# Minibinder design against a euryarchaeal carbonic anhydrase

A tryptophan on a surface helix, with a lysine beside it, is the most distinctive residue of this site on a carbonic anhydrase from Euryarchaeota. The binder is a 65-residue, two-helix protein. All structures here are models, and the effects on binding are computed estimates that no experiment has tested.

Target sequence: MIDKFIEGNKRFIAEDFEQDKEHYDQLSQSQSPSVLWIGCSDSRVAPERVTGAKSGEIFVHRNIGNIVPVSDWNFATVLEYAIRHLKVDDIVVCGHSDCGAIKALSGKAGDDAYIPLWLDNAKPAMERAGEKPGTPEGEKEWRRKVEYENVRLQLEHLRVYPIVKWAEKMGKVELHGLYFDLETGDLSKIF

Starting binder: LNQKILADFIEDTQELEAIQRQTLRARAAVANGSGSKAELEALIEKFRRKRDQIQKKNLAIDDDD

Predicted complex (target, then binder):
């Protein structure tokens, strides 16, 4: 199974790496991304692919539900590096349609050991979206609203980190909410 | 960046992570039949209260005014 990805790397070398050697020579020395991208780990939403970005243009963090936990050591290191060392201009939270994390929030509690408390960081977004409708059609539209509100909520959570609040106040970074629609392929700015 | 604010946030982060560890342990204990669902729910609520406290405190601080 993994061998197909090693084999696919040969196509990357022939079609991209060898065709853009100056770019990859520069990358071998350093990186200068202008964006910190906070996205979902969903396999259908690869940041570089859906944005057309080249390697080196975005600094990527992905997790289940494109969540910014209010206070978290791991997440704080991502923010510190992006802001202090890479000096990114923009921080993006990107949500997406048909999000498994949002479905898990709106469904029955599972037996998972770690996921429920993690998703609790998104629970206020479900409350903000209002009551879940009783019809399948309404439920799909309601989940989209939850996905939007989660992006808004995670942007709020970013501002809880002193380095982010400081950088935004000083005009060093701007915060954005984006949304990727799996049915259309559309990436749009929603906040 | 105000270093006192940062130091306070680091302490808050450590405290929240301690509650998180307690909650994860309590959830595991419920799952294996050795723990109380009531204790788990109390720890989840403690986690939420501390998280809300951190959020409210740090959002309010950015008044250099």
């Amino acid at each position: 199974m993994i061998d197909k990805f090693i084999e696919g790397n040969k196509r990357f070398i022939a079609e991209d790496f060898e065709q853009d050697k100056e770019h990859y020579d520069q990358l071998s020395q350093s990186q200068s991304p202008s964006v910190l991208w906070i996205g979902c780990s969903d396999s259908r939403v690869a940041p570089e692919r859906v944005t057309g970005a080249k390697s080196g243009e975005i600094f990527v963090h992905r997790n289940i539900g494109n969540i910014v936990p209010v206070s978290d050591w791991n997440f704080a290191t991502v923010l510190e590096y992006a802001i202090r060392h890479l000096k990114v201009d923009d921080i993006v939270v990107c949500g997406h349609s048909d999000c498994g994390a949002i479905k898990a929030l709106s469904g029955k509690a599972g037996d998972d050991a770690y996921i429920p408390l993690w998703l609790d960081n998104a629970k206020p977004a479900m409350e903000r979206a209002g009551e879940k409708p009783g019809t399948p059609e309404g439920e799909k539209e309601w989940r989209r609203k939850v996905e939007y509100e989660n992006v808004r909520l995670q942007l709020e959570h970013l501002r809880v980190y002193p380095i982010v609040k400081w950088a935004e106040k000083m005009g060093k970074v701007e915060l954005h909410g984006l949304y990727f629609d799996l049915e259309t392929g559309d990436l749009s700015k929603i906040f | 960046l105000n270093q006192k604010i940062l130091a306070d946030f680091i302490e808050d982060t450590q405290e929240l992570e301690a509650i998180q560890r307690q909650t994860l342990r309590a959830r595991a204990a419920v799952a294996n039949g050795s723990g109380s669902k009531a204790e788990l729910e109390a720890l989840i609520e403690k986690f939420r209260r501390k998280r809300d406290q951190i959020q409210k405190k740090n959002l309010a601080i950015d008044d250099d005014d």

The starting binder's first helix runs from target Pro162 past the Ser71 loop to Tyr114. Its second helix crosses target Asp120 and Val160, ending in an acidic tail near Lys165 and Trp166. Each mutant is built on and compared with the current lead, initially this design.

Mutant 1. Arginine 27 to phenylalanine with leucine 59 to arginine is strongly disfavored by the calculation. In the lead, binder Arg27 rests on target Ala113 and Pro116, and binder Leu59 on target Arg159 and Val160. A second arginine beside Arg159 could be repelled, but the mutant cannot be placed reliably, so the cause is uncertain.

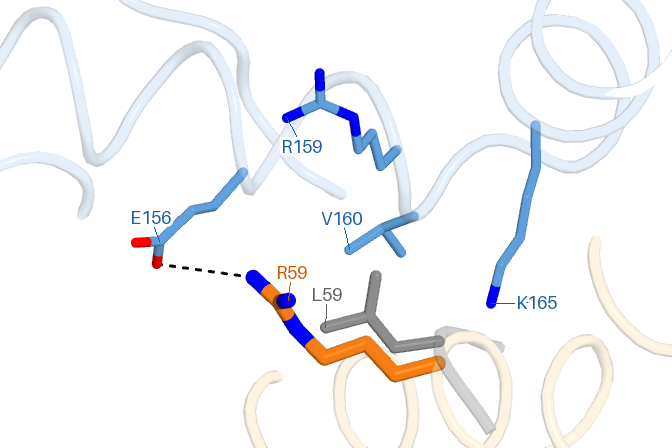
Leucine 59 to arginine near target Arg159, Val160 and Lys165, with the old side chain gray, the new one orange and target residues blue. Dashes in these pictures mark polar contacts in a single prediction; a bond that most other predictions lack is treated as absent in the text.

Mutant 2. Glutamate 17 to asparagine with aspartate 62 to tryptophan is predicted to be deleterious. Position 17, in the first helix, escapes a like charge at target Asp72 but loses its hydrogen bond to the Trp73 backbone. In the tail, the tryptophan reaches target Trp166 and Lys169 as well as Lys165, while binder Asn58 and Leu59 lose backbone hydrogen bonds to Lys165. Either mutation could be responsible.

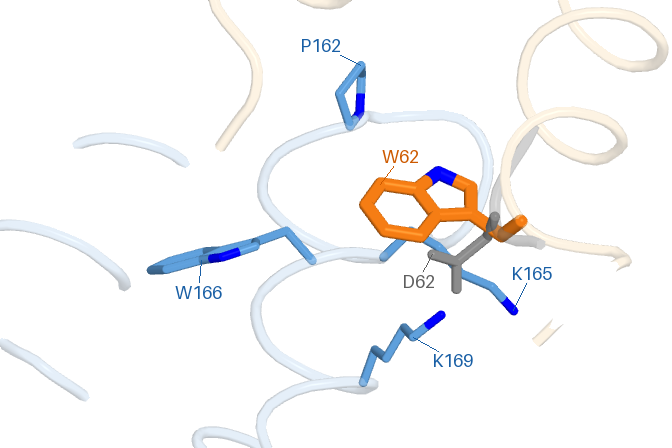
Aspartate 62 to tryptophan beside target Lys165, Trp166 and Lys169.

Mutant 3. Phenylalanine 9 to tyrosine is inferior by the score. This first-helix ring sits among target Ser71, Val160, Tyr161 and Pro162. Tyrosine adds a hydrogen bond to the Val70 backbone but leaves Val160, and binder Leu16 comes off target Ser71. Fitting in the hydroxyl may disturb the helix's seating.

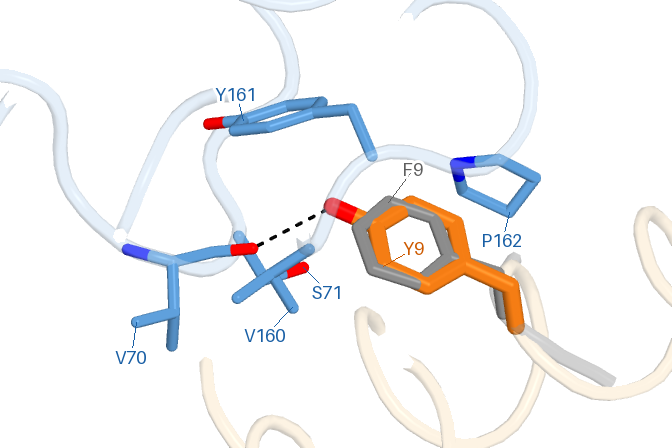
Phenylalanine 9 to tyrosine among target Val70, Ser71, Val160, Tyr161 and Pro162.

Mutant 4. Arginine 51 to leucine with alanine 60 to lysine is much less likely to bind, by the model, which finds no dependable arrangement. Binder Arg51, in the second helix, forms a salt bridge with target Asp120 and a hydrogen bond with Asn121; leucine can make neither. The new lysine also puts positive charge near target Lys165, so both mutations are suspect.

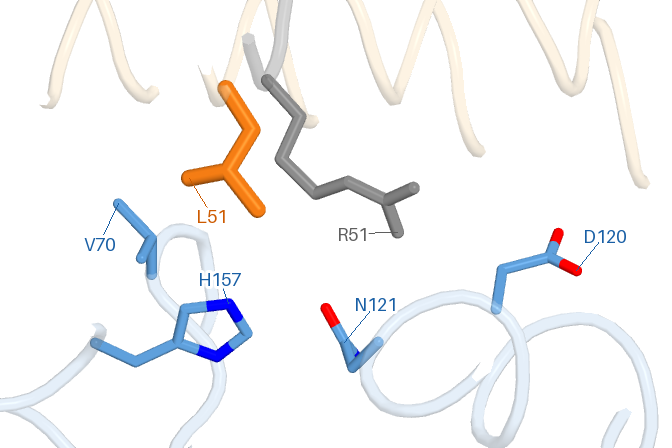
Arginine 51 to leucine near target Val70, Asp120, Asn121 and His157.

Mutant 5. Phenylalanine 47 to valine with aspartate 63 to phenylalanine is predicted to be beneficial and becomes the current lead. The smaller second-helix residue gives up target Leu117, which binder Leu24 now touches. In the tail, an aspartate with no lasting contact becomes a ring lying against target Lys165, Trp166 and Lys169. Covering the tryptophan and the lysines' hydrocarbon stems plausibly helps, though the mutations are not separated here.

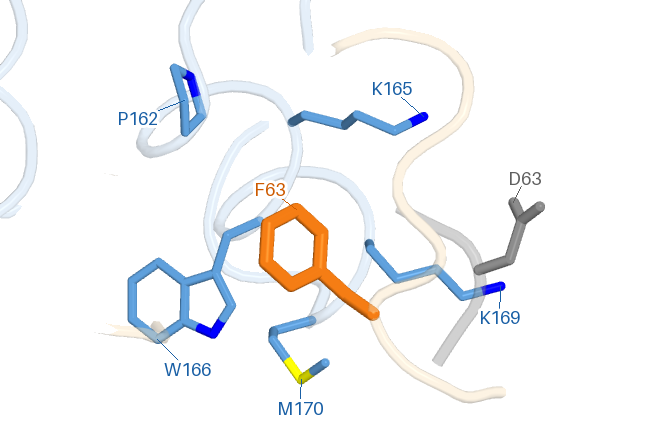
Aspartate 63 to phenylalanine near target Lys165, Trp166 and Lys169, with the old binder superposed on the new pose.

Mutant 6. Glutamine 55 to methionine is superior by the score and is carried forward. Both side chains reach from the second helix to target Val70 and Val160, but methionine trades a hydrogen bond with His157 for packing against it. A flexible nonpolar chain probably suits the two valines better than an amide does.

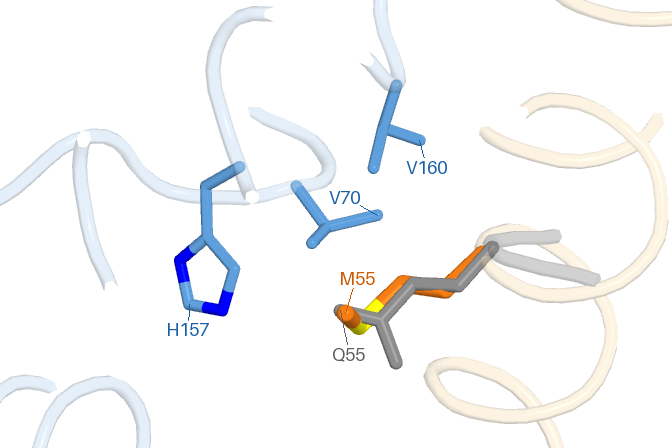
Glutamine 55 to methionine against target Val70, His157 and Val160.

Mutant 7. The calculation disfavors arginine 51 to glutamine. Contact with target Val70 survives, but the salt bridge with Asp120 goes, and binder Thr23 leaves target Leu117. This single mutation suggests that the position needs arginine's charge and reach.

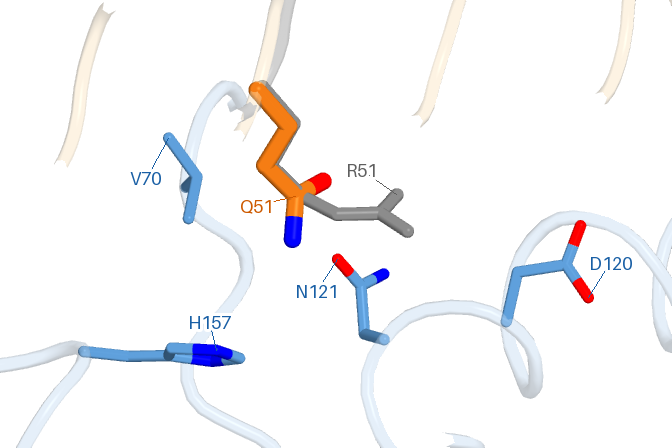
Arginine 51 to glutamine near target Val70, Asp120 and Asn121.

Mutant 8. Isoleucine 5 to arginine is less likely to bind, by the model. Early in the first helix, isoleucine sits on target Pro162, which arginine only grazes. Binder Phe63 also loses target Lys165 and Trp166, suggesting that the two ends of the binder depend on each other here.

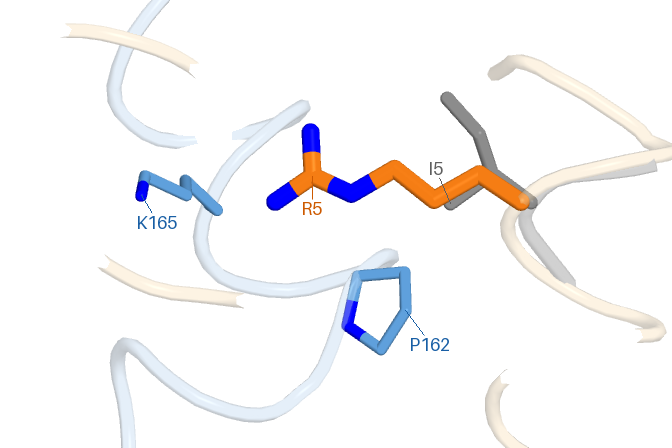
Isoleucine 5 to arginine near target Pro162 and Lys165.

Mutant 9. Aspartate 65 to glutamate is predicted to be neutral and is not kept. The binder's last residue only brushes target Met170, and its replacement holds no lasting contact, so little seems to be at stake.

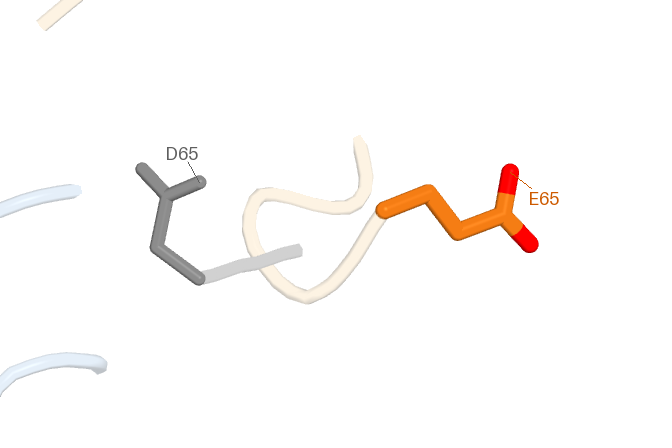
Aspartate 65 to glutamate, with the old binder superposed on the new pose and no target residue near enough to show.

Mutant 10. Phenylalanine 9 to glutamate is about level by the score, and the lead stands. Glutamate keeps target Pro162 but loses Val160 and Tyr161, while binder Thr13 gains hydrogen bonds to target Ser71, perhaps in compensation. The ring appears dispensable, so losing Val160 cannot by itself explain the tyrosine result.

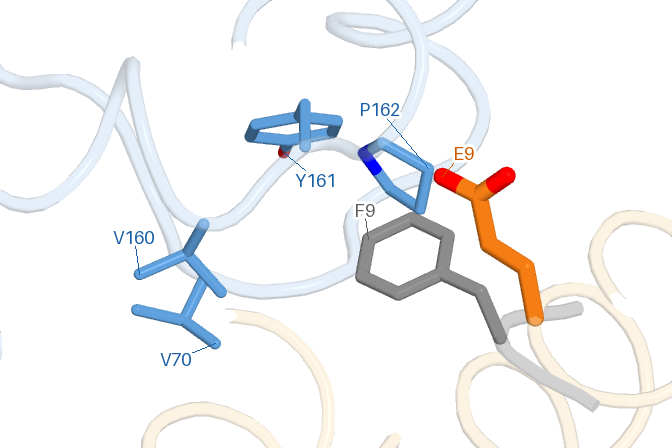
Phenylalanine 9 to glutamate near target Val160, Tyr161 and Pro162.

Mutant 11. Isoleucine 61 to leucine is neither favored nor disfavored by the calculation and is set aside. This tail position goes from skimming target Lys165 to lying against it, apparently too small a change to matter.

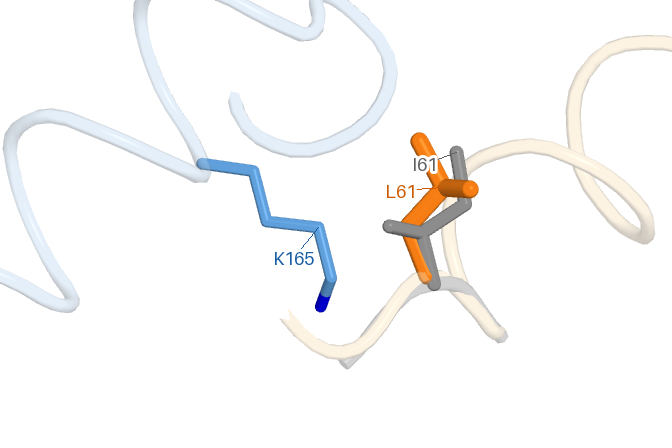
Isoleucine 61 to leucine beside target Lys165.

Mutant 12. Methionine 55 to glutamine with phenylalanine 63 to aspartate is far inferior by the score. These reversions remove the packing on target His157 and the tail's hold on Lys165 and Trp166. The drop is larger than the gain from methionine alone, which suggests that binder Phe63 also contributes.

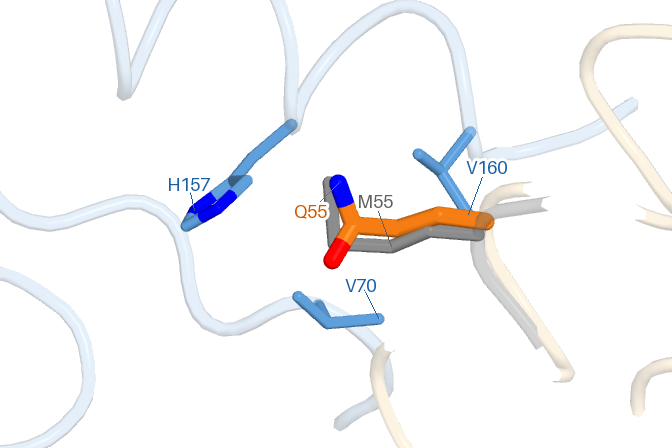
Methionine 55 to glutamine beside target Val70, His157 and Val160.

Mutant 13. Arginine 51 to phenylalanine with asparagine 58 to serine is predicted to be strongly deleterious. The ring touches target Val70 and His157, and the serine, later in the same helix, adds a hydrogen bond to the Val160 backbone. However, binder positions 48 and 51 both lose their salt bridges to target Asp120. That is a likely cause, although serine's share is unknown.

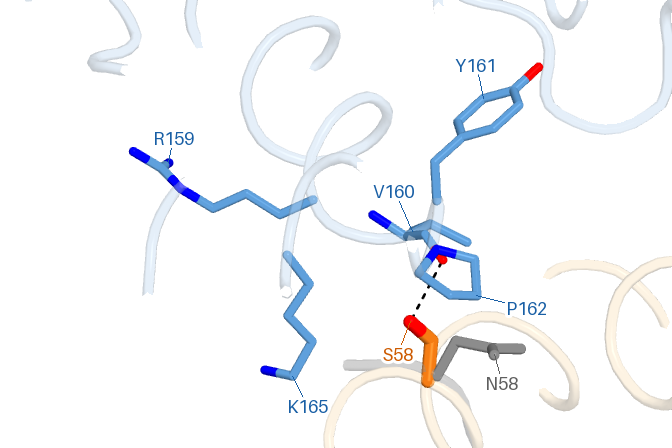
Asparagine 58 to serine near target Arg159, Val160 and Lys165.

Mutant 14. Leucine 24 to isoleucine with alanine 31 to asparagine is more likely to bind, by the model, and becomes the current lead. Isoleucine keeps target Tyr114 and lets go of Leu117, which binder Val47 picks up. Near the end of the first helix, asparagine hydrogen-bonds to the backbone of target Asp111, where alanine had no lasting contact. Binder Glu17 and Arg51 also regain hydrogen bonds to target Trp73 and Asn121, respectively. The gain could come from either mutation.

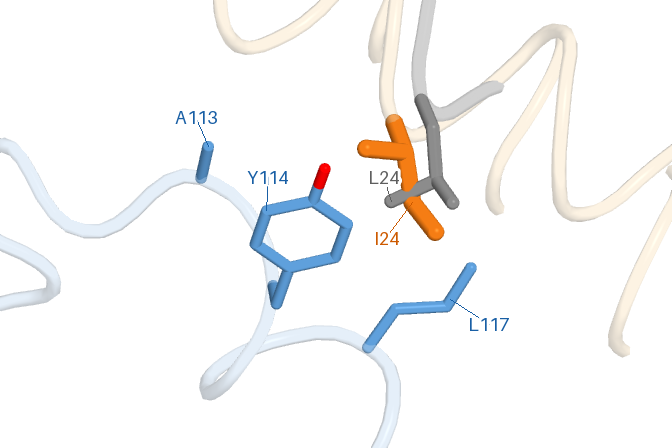
Leucine 24 to isoleucine near target Ala113, Tyr114 and Leu117.

Mutant 15. Phenylalanine 9 to tyrosine with asparagine 31 to arginine is disfavored by the calculation. Arginine preserves the contacts with target Asp111, while tyrosine again exchanges Val160 for a hydrogen bond to the Val70 backbone. Binder Ile54 also loses target Val70. Tyrosine is the likelier cause, given its earlier result alone.

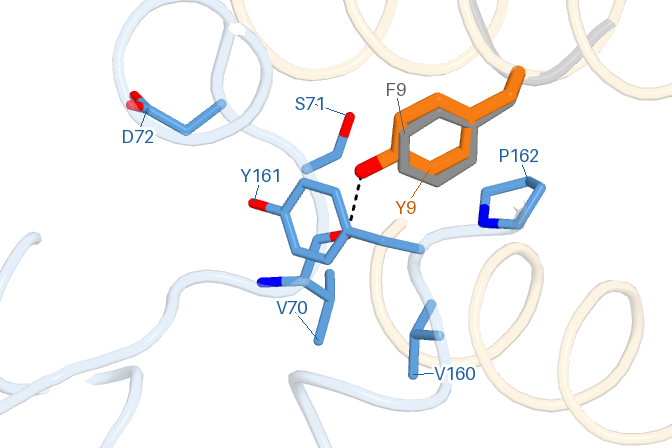
Phenylalanine 9 to tyrosine among target Val70, Ser71, Val160, Tyr161 and Pro162.

Mutant 16. Glutamine 20 to alanine with alanine 28 to valine is predicted to be neutral and is not adopted. Along the first helix, position 20 largely withdraws from target Leu117 while position 28 settles onto Ala113. The changes may cancel, or both may be unimportant.

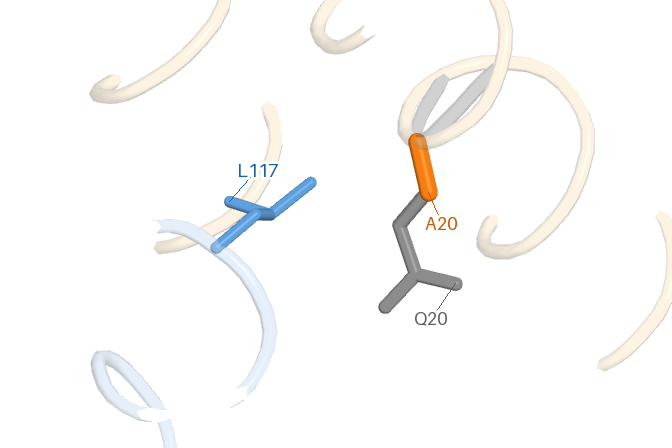
Glutamine 20 to alanine beside target Leu117.

The best design is mutant 14, which is far superior to the start by the score and has a confidently predicted interface. It carries Ile24, Asn31, Val47, Met55 and Phe63.

Final binder: LNQKILADFIEDTQELEAIQRQTIRARAAVNNGSGSKAELEALIEKVRRKRDQIMKKNLAIDFDD

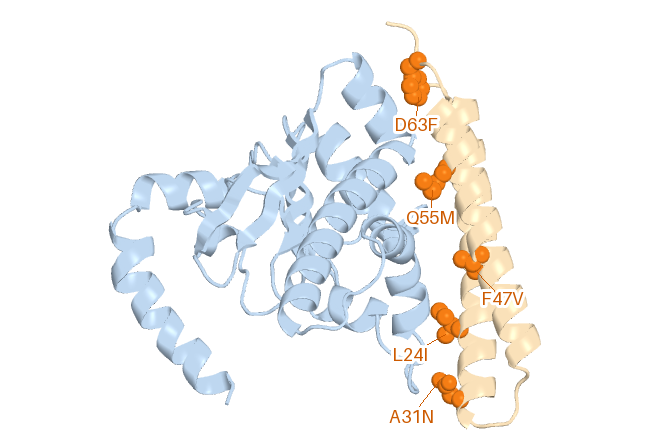
The final complex, with the target pale blue, the binder pale orange and side chains that differ from the start as orange spheres.

Against this target, the predictions favor arginine at binder position 51, joining Arg48 in pairing with target Asp120, and methionine at 55 against target Val70, His157 and Val160. They favor nonpolar cover around target Pro162 and Trp166, supplied by binder Ile5 and probably Phe63. Binder Ile24 on target Tyr114, Asn31 at the Asp111 backbone and Val47 on Leu117 belong to the preferred design, but each arrives with a second mutation.

The predictions argue against uncharged residues at binder position 51, arginine at 5 and tyrosine at 9, although glutamate is tolerated at 9. Conservative changes at 61 and 65 make little computed difference. An added hydrogen bond is no guarantee of better predicted binding, especially when nearby packing or the Asp120 salt bridges are lost with it.